# Editing a minibinder against a MobA-like NTP transferase domain

The target was a MobA-like NTP transferase domain-containing protein from Ignavibacteria.

Target sequence: MSKPIINALLISAGYSGRMGKFKPLIKLNNKTFVSTITEKLLSVCHEVTIVTGYRNFNVEEEIRNVFHSENNELVSRVKCLFNPDYKDGMFSSVQIGLATMQNSDWVLFHFVDQPGLPQSFYEELVAQIEDKYDWIQPVWDMKEGHPVLFNKTIIPMVLESPSYYRMKLIRSNEDVRKKYWISDYNLILEDIDTQDDLKKFLEEQEEVKNITAPR

Starting binder: RPKPKTRREWLAYTLQGTRATLDEVVARYRAGSLNDRQFIRQARPLLLMMAMLAELIEREDRAQ

Predicted structure:
Amino acid sequence: MSKPIINALLISAGYSGRMGKFKPLIKLNNKTFVSTITEKLLSVCHEVTIVTGYRNFNVEEEIRNVFHSENNELVSRVKCLFNPDYKDGMFSSVQIGLATMQNSDWVLFHFVDQPGLPQSFYEELVAQIEDKYDWIQPVWDMKEGHPVLFNKTIIPMVLESPSYYRMKLIRSNEDVRKKYWISDYNLILEDIDTQDDLKKFLEEQEEVKNITAPR
Amino acid sequence: RPKPKTRREWLAYTLQGTRATLDEVVARYRAGSLNDRQFIRQARPLLLMMAMLAELIEREDRAQ
Repeated sequence: MSKPIINALLISAGYSGRMGKFKPLIKLNNKTFVSTITEKLLSVCHEVTIVTGYRNFNVEEEIRNVFHSENNELVSRVKCLFNPDYKDGMFSSVQIGLATMQNSDWVLFHFVDQPGLPQSFYEELVAQIEDKYDWIQPVWDMKEGHPVLFNKTIIPMVLESPSYYRMKLIRSNEDVRKKYWISDYNLILEDIDTQDDLKKFLEEQEEVKNITAPR
Repeated sequence: RPKPKTRREWLAYTLQGTRATLDEVVARYRAGSLNDRQFIRQARPLLLMMAMLAELIEREDRAQ
């Protein structure tokens, strides 16, 4: 059987929130959030589409410098899309991104504020794909987290929806066949939103380096 | 103006918005607010995006 084409949608279009800094370009271990996530996504996805908005030129420049400079294979695999309506809310960024993803069997839907998920998480997430489901929902401690996978049947549902919709409302539709994956990864629930969050993550990352297989 | 609903409508809507943003960048350059290097950095990704959107629209039209 042929393997499905999995393409990533990375949402990087919003304003900087509670940190007072522009999250996509904050560095973790000498790499920006946006570049850290993109590198991990490239390991399990065919292409990565990054939707930008606020400070789009700064994000585009970062991606070009990291992924497009001397590696022409990555030029076709990583692209930035500017959402000119980014001020209208996050859902328009999802709609614009999905409209450009014509050759996707599955979409890995990711926000920019979760740079800390380990590589093993992405490998296990894509391994959950089954054709009888439309949506793969990771769960930790009875709570639904991110990122998620959804198949191409979700795309027209999103494009047809009003701009005030949210992906949570799409997921809740009774016609969407959902697989709940009980994962070992508490980081699916955690965003890096504050300086205290970043400090705590760095402290936990140091502890994980002393353990061979973090989950 | 009606909200896009189909893939083609979303692509066309995005292309129009991207073009408007490029027009703003050109206007800033002509006004002296951007030097040559800043202009190239800002215009290049918009031009590449417009070219990609135009190709995707053509693919949609062929698939009809």

All structures and effects on binding were computed, not measured.

## Trial 1: G17Q

The G17Q variant, built from the starting baseline, was predicted to be a much weaker binder. G17, in the binder's helix 1, had only grazed target P84, and with glutamine there the binder could not be placed reliably. There was probably too little room for a long side chain.

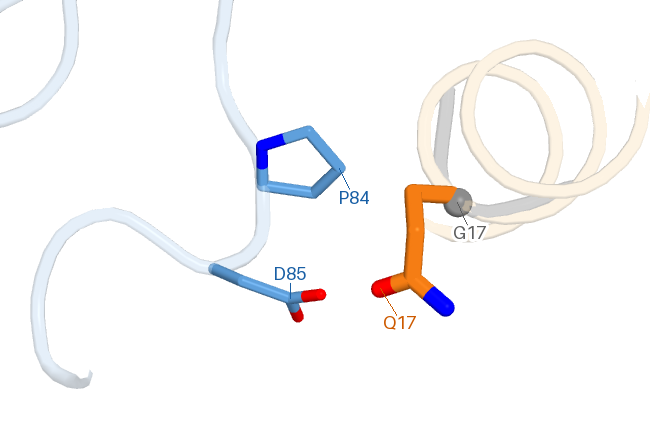
G17Q laid onto the earlier pose near target P84 and D85, with the old residue gray, the new one orange and target residues blue. Each close-up shows one of several predicted models, with close polar atoms joined by dashes; the text goes by what most predictions agree on, which may be fewer bonds.

## Trial 2: E9G/Q16E

With E9G/Q16E, the design was predicted to bind more strongly and became the baseline. Neither helix 1 position touched the target steadily, before or after. Elsewhere, binder K3 gained salt bridges to target D85 and D88, while binder M52 left target L81. The benefit seemed indirect and could not be assigned to either edit.

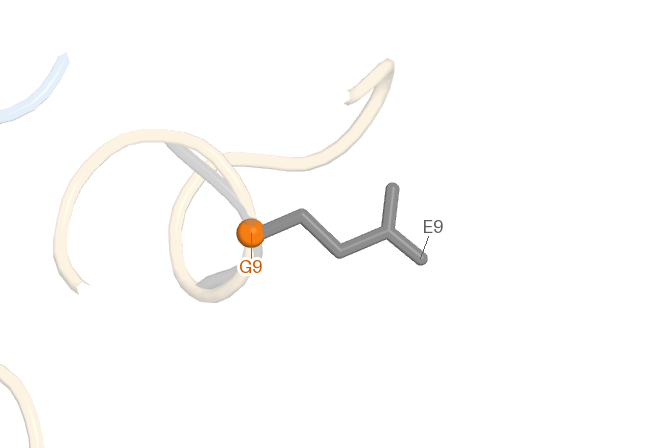
E9G, with no target residue close enough to be drawn.

## Trial 3: L11V/Y13G

L11V/Y13G hurt predicted binding badly. In helix 1, L11 had rested against target A99 and T100, but the shorter valine reached only A99. Binder Y13 had both packed against and hydrogen-bonded to target D85, and glycine did neither. Either loss could have mattered.

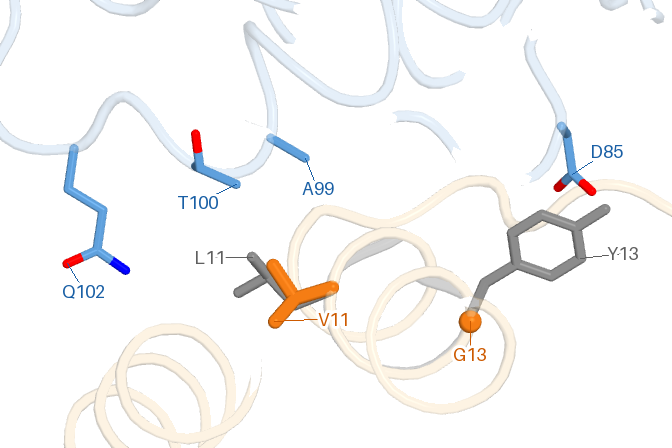
L11V/Y13G with target D85, A99, T100 and Q102.

## Trial 4: R7N/R59I

The R7N/R59I variant was modelled as binding far less well than the baseline. R7, in helix 1, had hydrogen-bonded to the backbone of target L98 and A99. Asparagine bonded to target Q102 instead, perhaps lacking arginine's reach. In helix 2, R59I removed a glancing contact with Q102. Binder K5 also left target E160, binder E60 lost its bond to Q102, and binder R41 approached the like-charged target R64.

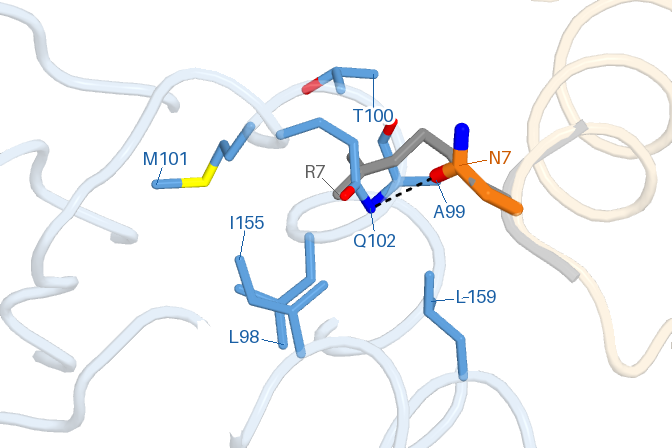
R7N with target residues including L98, A99, Q102 and L159.

## Trial 5: R7G/R37E

The computed affinity of R7G/R37E trailed the baseline's. Glycine gave up R7's hydrogen bonds and most of its packing against target A99 and Q102, and binder K5 again left target E160. Position 37, in helix 2, made no lasting contact in either form, so R7G was the likelier cause, though it was not tested alone.

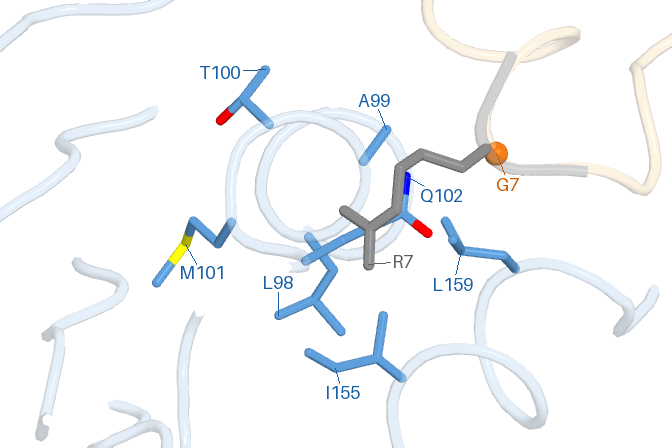
R7G with target residues including L98, A99, Q102 and L159.

## Trial 6: W10T/T18I

W10T/T18I was predicted to bind more loosely than the baseline. In helix 1, W10 had spanned target Q95, I96 and L159 and hydrogen-bonded to the L159 backbone. The small threonine touched only target I96 and A99. Binder I18 added packing against target F82 and P84, but the new contacts apparently did not make up for the missing indole ring.

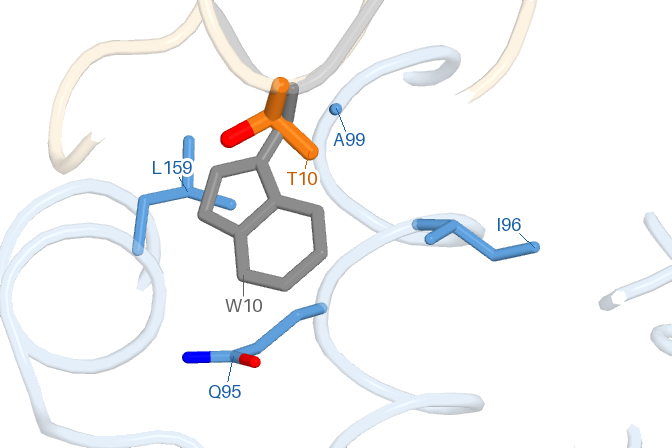
W10T with target Q95, I96, A99 and L159.

## Trial 7: A27R/L48A

The A27R/L48A variant was predicted to be neither clearly stronger nor weaker, and was not kept. Position 27 in helix 1 and position 48 in helix 2 had no steady target contact in either design, which probably explained their tolerance.

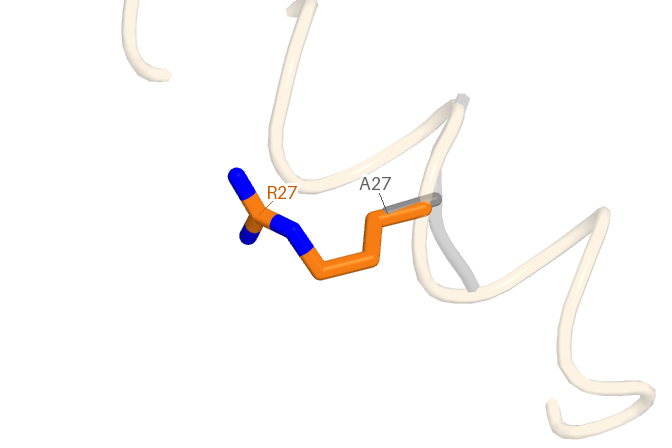
A27R, with no target residue near enough to be shown.

## Trial 8: K5S/E60A

With K5S/E60A, the design was expected to bind much more weakly. In the binder's N-terminal loop, K5 had lain against target E160, which serine scarcely reached. In helix 2, alanine could not replace the hydrogen bond from binder E60 to target Q102. Binder K3 also lost its salt bridge to target D85, suggesting that both ends of the chain had loosened.

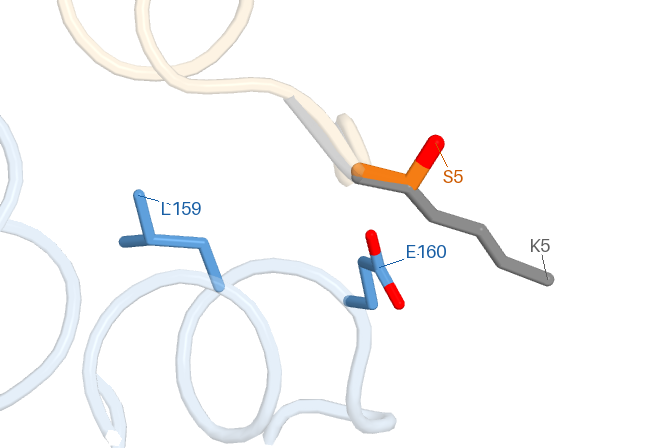
K5S with target L159 and E160.

## Trial 9: L11W/T18M

L11W/T18M severely harmed modelled binding. In helix 1, L11 had fitted against target A99 and T100, while T18 skimmed target P84. The variant had no trustworthy bound structure. Crowding by the larger side chains was plausible, but neither could be singled out.

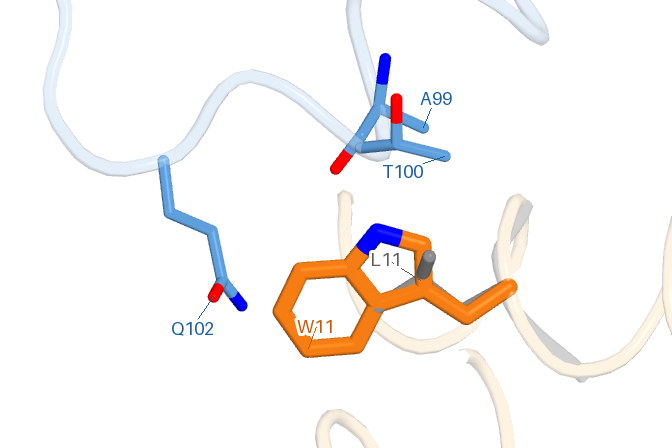
L11W laid onto the earlier pose, with target A99, T100 and Q102.

## Trial 10: L11A/Y13R

The L11A/Y13R variant was predicted to associate far more weakly than the baseline, and its placement was uncertain. Alanine was probably too small to cover target A99 and T100. Arginine might have seemed a natural partner for target D85, but opposite charge did not guarantee a replacement for tyrosine's packing and hydrogen bond.

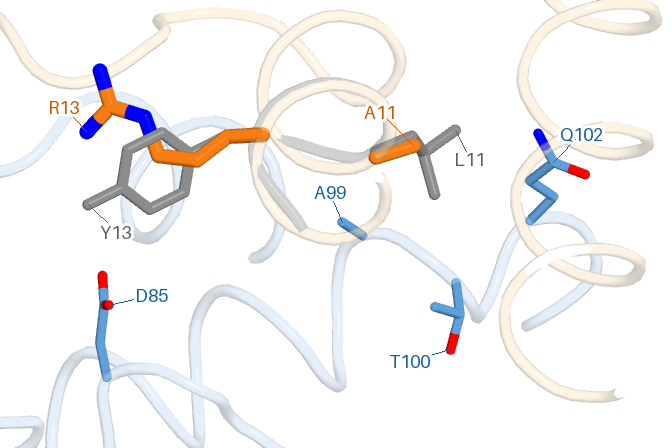
L11A/Y13R laid onto the earlier pose, with target D85, A99, T100 and Q102.

## Trial 11: T18V

The predicted affinity of T18V fell far below the baseline's. The edit merely swapped a hydroxyl for a methyl near target P84, yet no dependable complex emerged. The contacts did not explain this, especially as isoleucine, also branched and nonpolar, had packed here in trial 6.

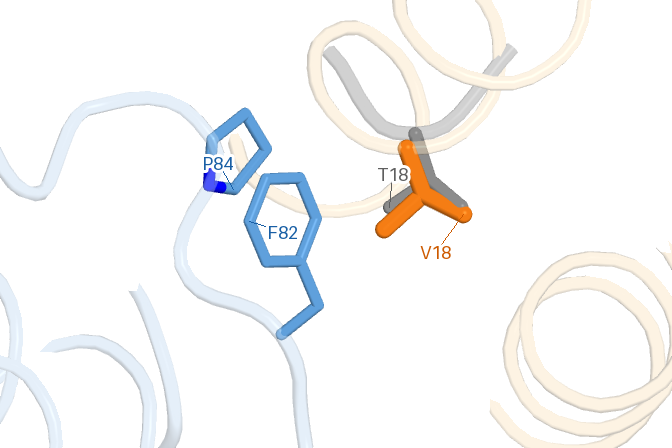
T18V laid onto the earlier pose, with target F82 and P84.

## Trial 12: L46F

L46F was about level with the baseline in predicted binding and was not carried forward. In helix 2, leucine had touched target F57, and phenylalanine reached both F57 and F82. A ring seemed compatible with this aromatic patch, but the added contact brought no clear gain.

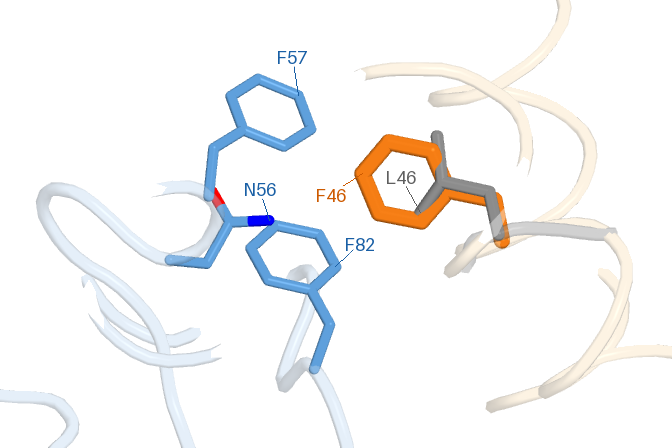
L46F with target N56, F57 and F82.

## Trial 13: T14F

The T14F variant was, by computation, much the weaker binder. In helix 1, phenylalanine kept threonine's contact with target I96 and added target P84, but binder W10 lost its hold on I96. The bulky ring may have displaced this neighbour, one helical turn away.

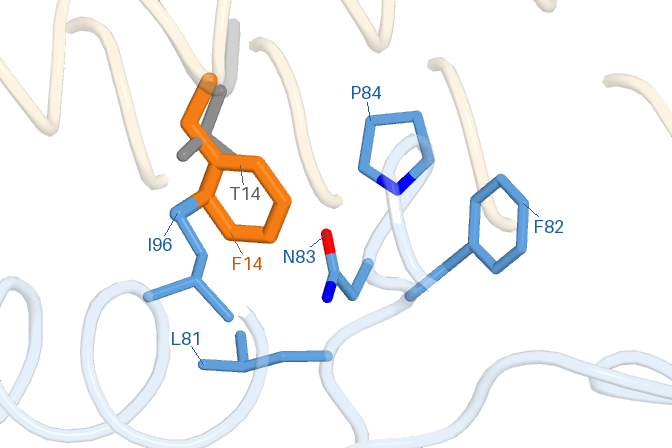
T14F with target L81, F82, N83, P84 and I96.

## Trial 14: M49T

With M49T, the design was predicted to bind far more strongly and became the baseline. In helix 2, methionine had lain across target L81 and F82. Threonine kept the F82 contact and added a hydrogen bond to its backbone. Binder T14, T18 and R41 also gained packing against target P84, F82 and F57, respectively, suggesting that the shorter side chain let both helices settle closer.

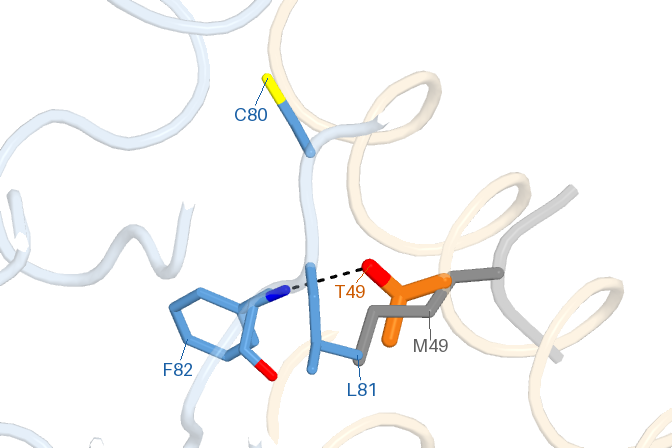
M49T with target C80, L81 and F82.

## Trial 15: K5R/Q38E

K5R/Q38E made little difference to predicted binding, so the baseline stood. In the loop, arginine preserved lysine's charge and its packing against target E160, and added a hydrogen bond to that residue's backbone. Position 38, in helix 2, remained without a steady partner.

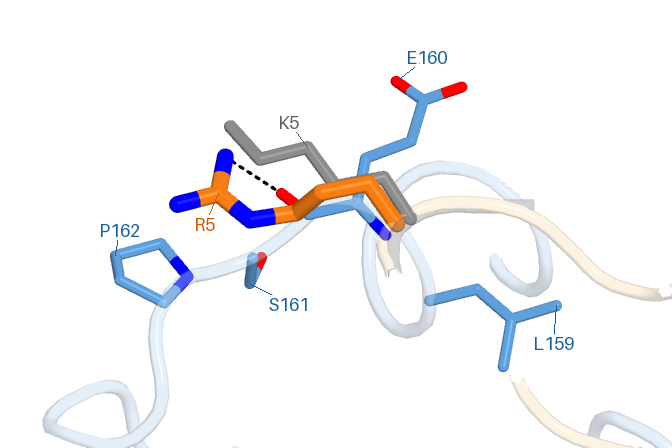
K5R with target L159, E160, S161 and P162.

## Trial 16: L46R

L46R was predicted to bind far more loosely. In this baseline, binder L46 rested on target F82. Arginine instead touched target F57 and formed a salt bridge with target E60, while binder W10, Y13 and T14 each lost some packing. A charge beside the aromatic patch may have shifted the binder, costing more than the salt bridge returned.

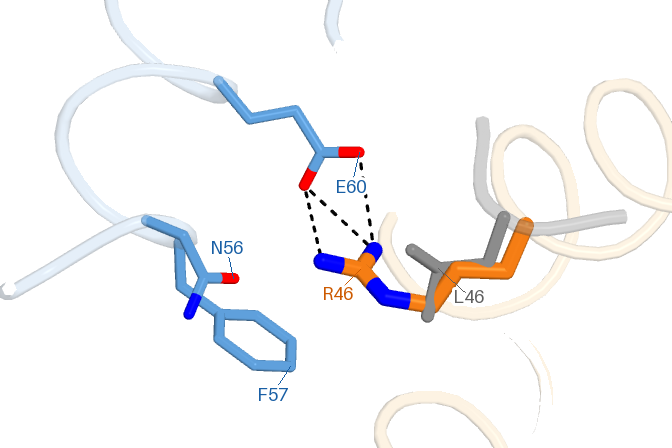
L46R with target N56, F57 and E60, the old binder laid onto the new pose.

## The resulting design

The best design came from trial 14. It carried E9G/Q16E/M49T and was predicted to bind far more strongly than the start.

Final binder: RPKPKTRRGWLAYTLEGTRATLDEVVARYRAGSLNDRQFIRQARPLLLTMAMLAELIEREDRAQ

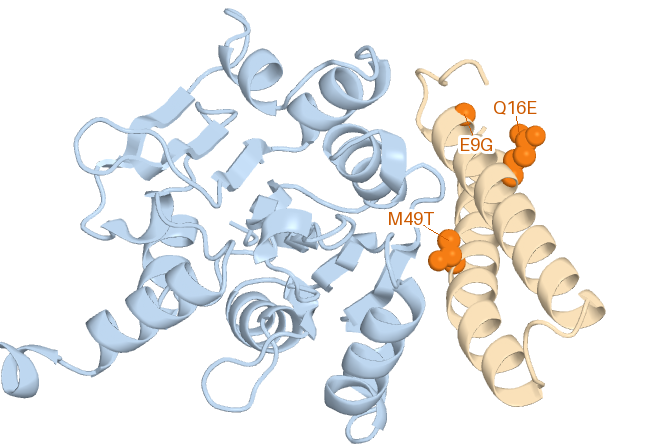
The final complex, with the target pale blue, the binder pale orange and the E9G/Q16E/M49T positions as orange spheres.

## What the target wanted from a binder

On helix 1, the predictions favored arginine at 7 to reach the backbone of target L98 and A99, tryptophan at 10 against target I96 and L159, leucine at 11 against target A99 and T100, and tyrosine at 13 beside target D85. These preferences all came from paired edits. Single edits supported keeping glycine at 17 and threonine at 14 and 18.

On helix 2, they favored a compact hydrogen-bonding threonine at 49 against target F82, and a hydrophobic leucine or phenylalanine at 46. Near the binder's ends, they more tentatively favored K3 beside target D85 and D88, a long basic residue at 5 beside target E160, and glutamate at 60 for target Q102.

The changes to avoid, on these predictions, were added bulk at binder positions 14 and 17, valine at 18, arginine at 46, and trimming the large side chains through which helix 1 met the target.